User: The target is a MarR family winged helix-turn-helix transcriptional regulator from uncultured Megasphaera sp.

Target sequence: MDHLQAGHFFGIINRRSQAFITWACQAWNLSYSEYITLMALYQNDGCSQNDLCASLQSDKAMTARNVKLLEEKGFVRREQSGADKRFKYLSLTDQALAVQGKLESILKSWTDCVSRGIDEATLAKALSIMQLVADNAVHSDFALVWPEGREQHEK

Starting nanobody, numbered sequentially: QVQLQESGGGLVMTGGSLRLSCAVSGRTLDTYSMAWFRQAPGKEREFVSGMFPSGETTYSADSVKDRFTISRDKTKNTVYLQMNSLKPEDTAVYYCAADLGFMNRRDVKEEGFDYWGQGTQVTVSS

Advisor: All structures and binding outcomes here are computed predictions, not measurements.

User: Round one changes S54G, T57M, L100F and G101L. The binder's Ser54 and Thr57 hydrogen-bond to target Asp51, Leu100 rests on target Ala134, Asp135 and Val138, and Gly101 has no steady partner. Would skipping this set mean missing a better binder?

Advisor: Yes, predicted binding improves, making this the running best. Met57 lies against target Cys47, Ser48 and Tyr89, while binder residues 54 to 57 hold Asp51 through their backbone. Phe100 additionally reaches target Gln131, and Leu101 meets Ser55 and Gln57. Larger nonpolar side chains probably bury more surface, though no single change can take the credit.

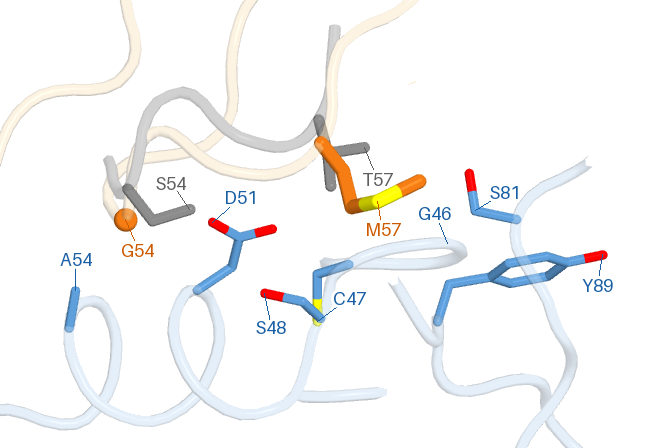
T57M and S54G near target Cys47, Asp51 and Tyr89, with old side chains gray, new ones orange and target residues blue. Only one of the repeated predictions is pictured each time, with dashes for its possible hydrogen bonds; some don't hold up in repeat predictions, and the text doesn't count them.

User: Binder Asn104 grazes target Gln43, and Arg106 forms a salt bridge with target Asp45. Do N104I and R106F weaken binding?

Advisor: Yes, the prediction is far worse, with no reliable placement of the binder. Phenylalanine cannot pair with Asp45's negative charge, which may contribute.

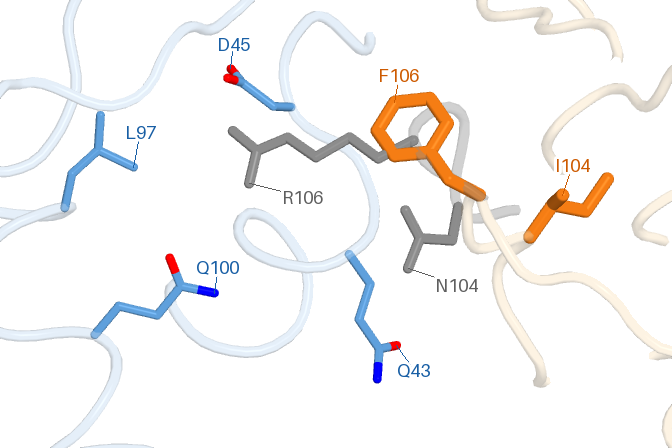
R106F and N104I near target Gln43 and Asp45.

User: Would P53A and M103W help or hurt? Binder Pro53 only brushes target Asn44 and Ala54, and Met103 brushes Gln43 and Asn44.

Advisor: They are predicted to help, and both carry forward. Trp103 makes backbone hydrogen bonds with target Gln43 and Asn44, while Ala53 stays peripheral. Binder Tyr59 also gains a bond to target Gly46's backbone, so the loops may simply sit better.

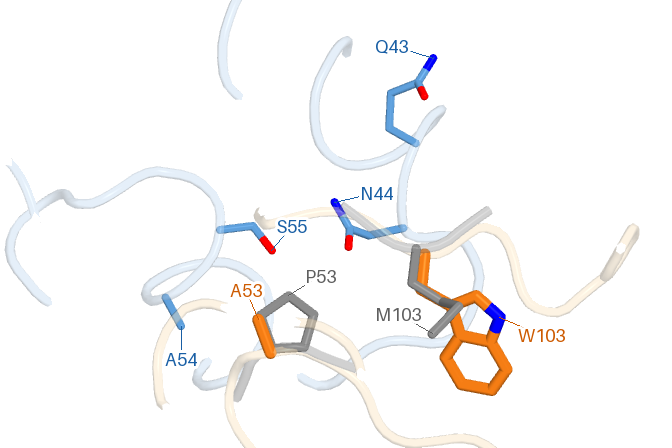
M103W and P53A near target Gln43, Asn44 and Ala54.

User: I'm tempted to drop Y59V with F102L. Binder Tyr59 has that Gly46 bond, and Phe102 presses against target Ala40, Gln43 and Ser55. Would I miss anything?

Advisor: No, predicted binding falls sharply. Val59 loses contact, and Leu102 only skims the target. Valine has no hydroxyl to offer, and leucine probably covers its patch less well than a ring.

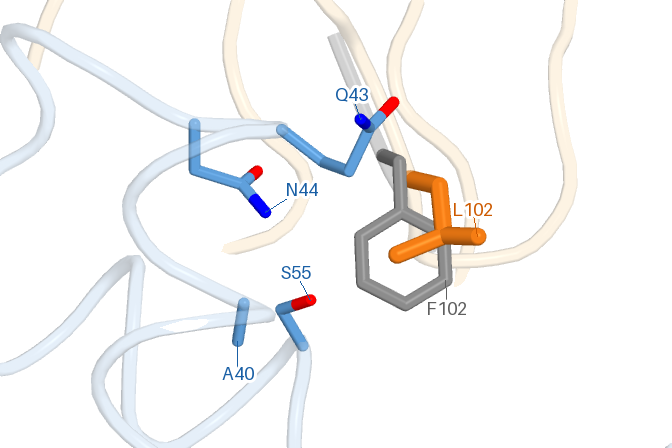
F102L near target Ala40, Gln43, Asn44 and Ser55.

User: Do M57S and F100L make a weaker binder? Its Met57 covers target Cys47, Ser48, Phe87 and Tyr89, and Phe100 covers Gln131, Ala134 and Asp135.

Advisor: Yes, much weaker in the prediction. Ser57 adds hydrogen bonds but leaves both aromatic rings, and Leu100 trades target Gln131 for Val138. The new bonds apparently cannot replace the lost packing.

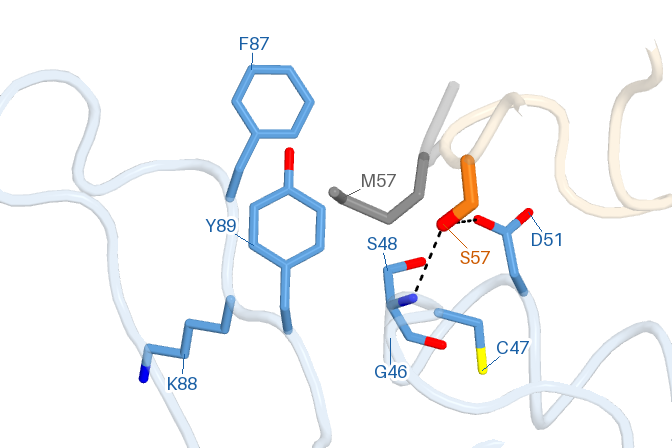
M57S near target Cys47, Ser48, Phe87 and Tyr89.

User: Would F100N, N104Y and R106K help or hurt? Binder Phe100 sits on the target's Gln131 helix, Asn104 grazes target Tyr42 and Gln43, and Arg106 pairs with Asp45.

Advisor: They are predicted to hurt badly, leaving no trustworthy pose to interpret. Keeping a positive charge at 106 is not enough to rescue this combination.

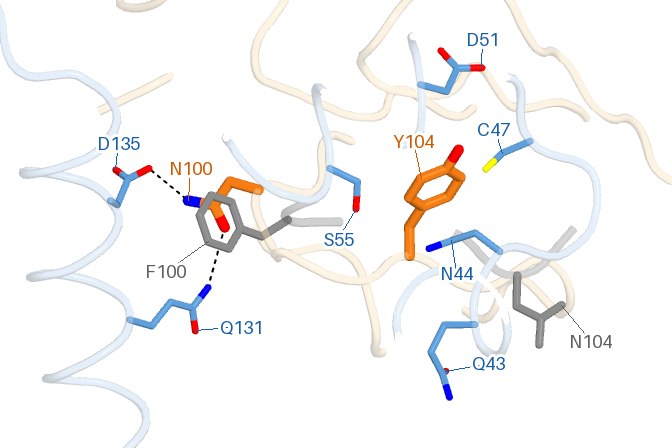
F100N and N104Y, with target Gln43, Gln131 and Asp135.

User: Binder Tyr59 holds target Gly46, and Leu101 lies against Ser55, bonding to it through the backbone. Would leaving out Y59W and L101K cost me a better binder?

Advisor: No, modelled binding declines. Trp59 has no steady contact, and Lys101 leaves Ser55 for target Gln131. Like valine, tryptophan lacks the hydroxyl, suggesting that a ring alone is insufficient at 59.

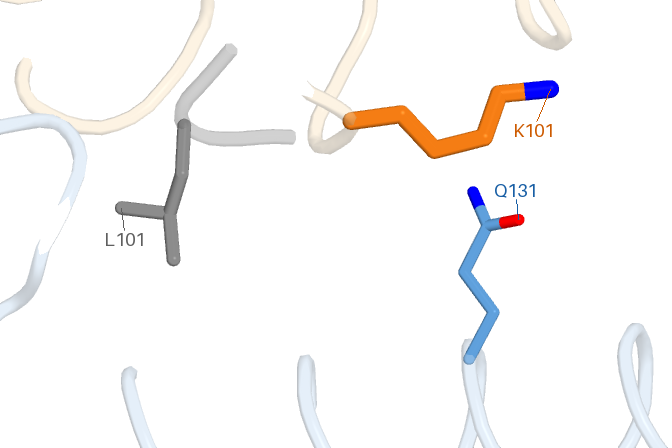
L101K near target Gln131, with the old binder laid onto the new pose.

User: Do G54S, M57T and W103F weaken binding? Binder Gly54 lightly touches target Asp51 and Ala54, Met57 spans Cys47, Ser48, Phe87 and Tyr89, and Trp103 bonds to Gln43 and Asn44.

Advisor: Yes, it is predicted to be weaker. Ser54 and Thr57 hydrogen-bond to Asp51, but the backbone bonds from binder Gly55 and Glu56 vanish. Thr57 packs only against Tyr89, and Phe103 keeps just the Asn44 bond. Asp51 seems better served by the loop's backbone than by hydroxyls.

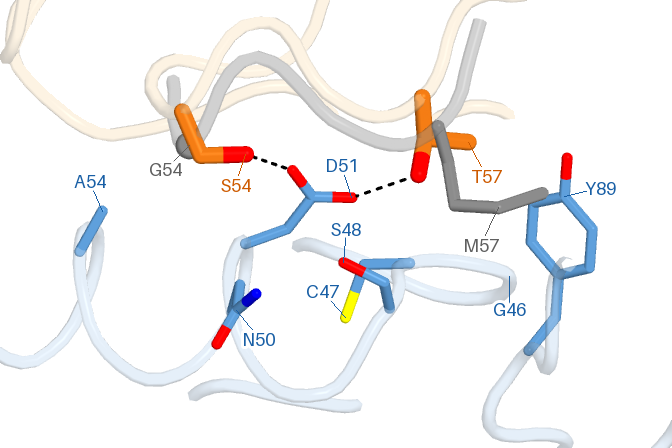
M57T and G54S near target Cys47, Asp51 and Tyr89.

User: Would F100S and F102Y help or hurt? These binder rings rest on target Gln131, Ala134 and Asp135, and on Ala40, Gln43 and Ser55, respectively.

Advisor: They hurt greatly in the model. Both replacements make only glancing contact, and binder Tyr59 loses target Gly46. Serine is probably too small, and tyrosine's hydroxyl may fit poorly.

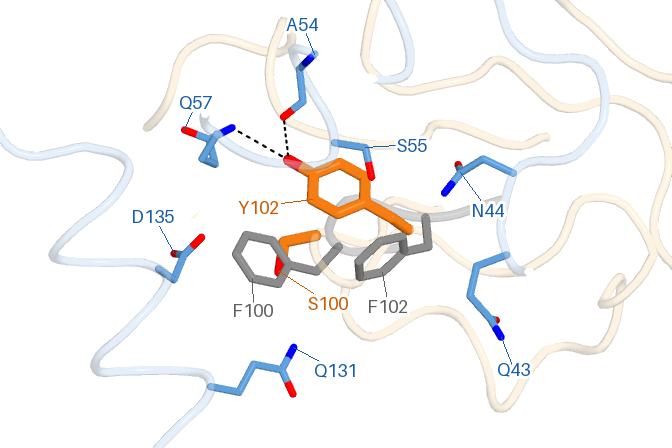
F102Y and F100S near target Gln43, Ser55, Gln131 and Asp135.

User: I'm inclined to skip S33A, D99Q and D107N, since none of these binder residues steadily touches the target. Would I miss an improvement?

Advisor: Yes, predicted binding is better, and this becomes the running best. Gln99 merely brushes target Gln131, and the other two remain out of contact. Binder Arg105 gains a salt bridge with target Asp45, though Trp103 loses its Gln43 bond. Removing two negative charges may suit this acidic site, but the contacts leave the cause uncertain.

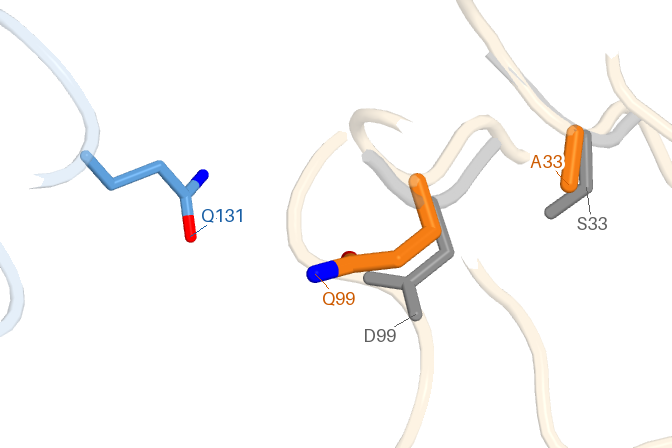
D99Q and S33A, with target Gln131.

User: Binder Tyr32 hydrogen-bonds to target Asp135, and Asp114 to Gln131. Do Y32W and D114S weaken binding?

Advisor: Yes, the computed binding is weaker. Trp32 only grazes Gln131, and Ser114 loses contact. New bonds from binder Thr28 and Asp30 to target His139 apparently fail to compensate.

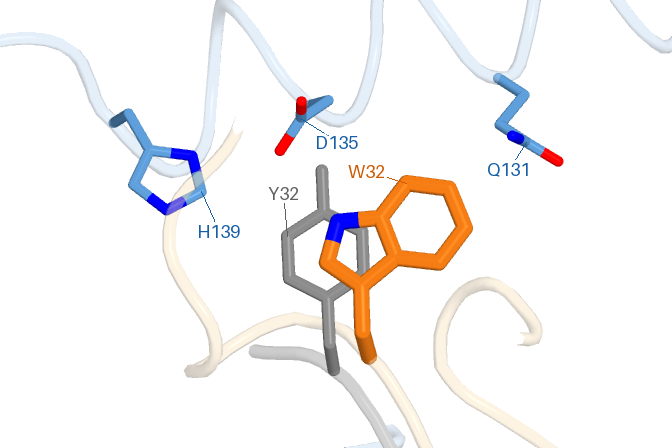
Y32W near target Gln131, Asp135 and His139.

User: Would T31G and G112T help or hurt? Binder Thr31 touches target Val138 and hydrogen-bonds to His139, while Gly112 has no steady partner.

Advisor: They help, by prediction, and join the running best. Neither new residue has a steady contact, but the backbones of binder Thr28 and Asp30 now bond to His139. Glycine may let CDR1 settle differently, although Thr112 could also contribute.

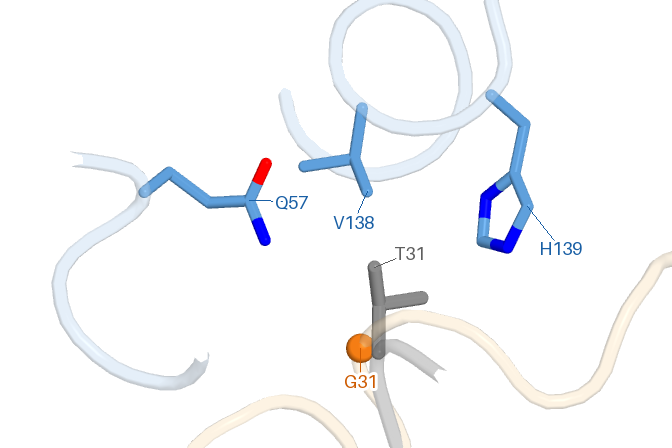
T31G near target Val138 and His139.

User: Binder Gly54 and Trp103 make backbone bonds to target Asp51 and Asn44, respectively. Would dropping G54S with W103L mean missing a better binder?

Advisor: No, predicted binding is far worse. Both bonds survive and Ser54 adds another, but binder Gly55 loses Asp51 and Tyr59 loses target Gly46. Serine may disturb the turn, or tryptophan's bulk may help position the loops.

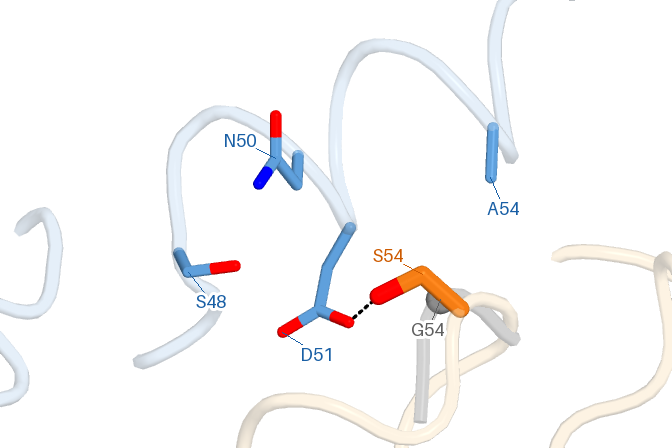
G54S near target Asn50, Asp51 and Ala54.

User: Do F102G and R106V weaken binding? Binder Phe102 covers target Ala40, Gln43 and Ser55, and Arg106 pairs with Asp45.

Advisor: Yes, the prediction is weaker. Gly102 offers only a backbone bond to target Asn44, and Val106 just brushes Gln43. Binder Trp103 now reaches Ala40, perhaps partly replacing the missing ring, but Arg106's salt bridge is gone.

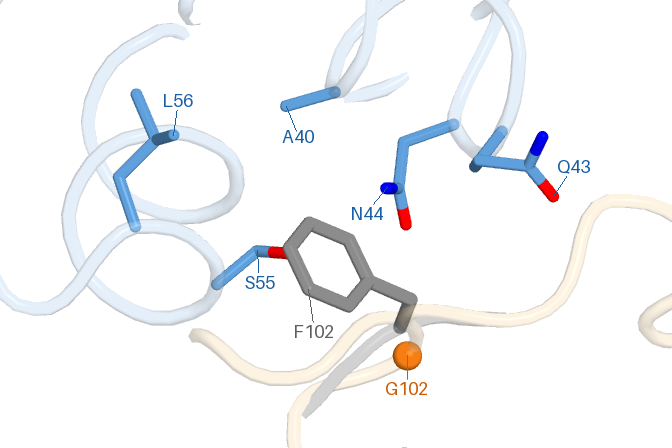
F102G near target Ala40, Gln43, Asn44 and Ser55.

User: Would A53P, G54S, M57T and L101G help or hurt? Binder Ala53 grazes target Ala54 and Ser55, Gly54 bonds to Asp51, Met57 spans Cys47, Ser48, Phe87 and Tyr89, and Leu101 rests on Ser55.

Advisor: They are predicted to hurt severely, and no dependable pose emerges. Restoring these starting residues probably removes packing from CDR2 and CDR3 at once.

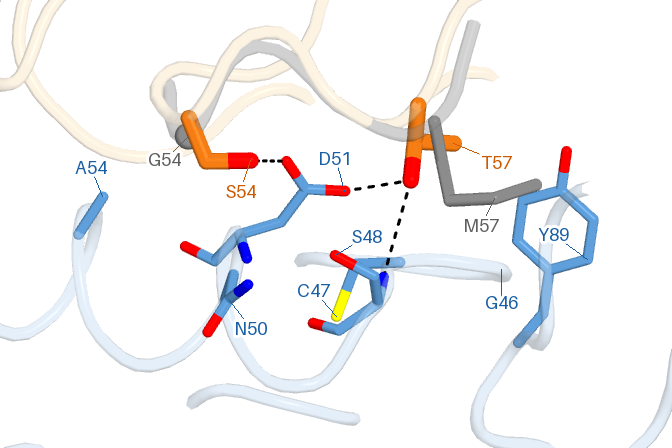
M57T and G54S near target Ser48, Asp51 and Tyr89.

User: Which design is best overall, and what does this target want?

Advisor: The round twelve design, which combines rounds one, three, ten and twelve. It is predicted to bind far better than the start, with a confidently modelled interface.

Its sequence: QVQLQESGGGLVMTGGSLRLSCAVSGRTLDGYAMAWFRQAPGKEREFVSGMFAGGEMTYSADSVKDRFTISRDKTKNTVYLQMNSLKPEDTAVYYCAAQFLFWNRRNVKEETFDYWGQGTQVTVSS

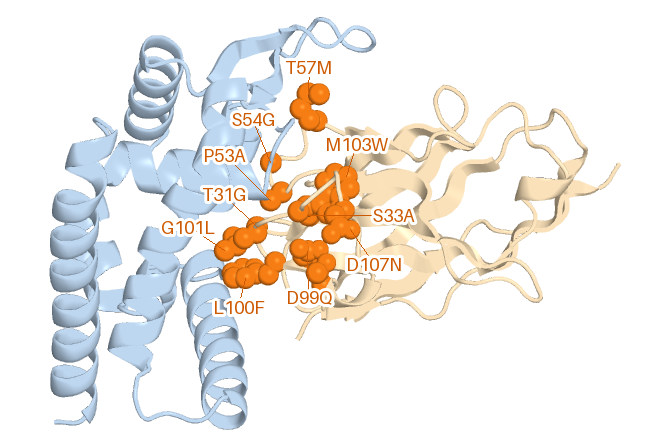
The final complex, with the target pale blue, the binder pale orange and side chains that differ from the start as orange spheres.

The changes all came in groups, so individual roles are inferred. In CDR2, the predictions favor Gly54 in a turn whose backbone holds target Asp51, the long nonpolar Met57 against target Phe87 and Tyr89, and Tyr59 bonding to target Gly46.

In CDR3, they favor hydrophobic bulk: Phe100 on the target's Gln131 helix, Leu101 on Ser55, Phe102 over Ala40 and Gln43, and Trp103 beside Asn44. The binder's Arg105 and Arg106 pair with target Asp45, and its Asp114 bonds to Gln131. In CDR1, Arg27 and Tyr32 engage target Asp135, while the loop's backbone holds His139.

The predictions argue against small or polar replacements at binder positions 57 and 100 to 102, serine at 54, and giving up Tyr32, Tyr59, Trp103 or Arg106.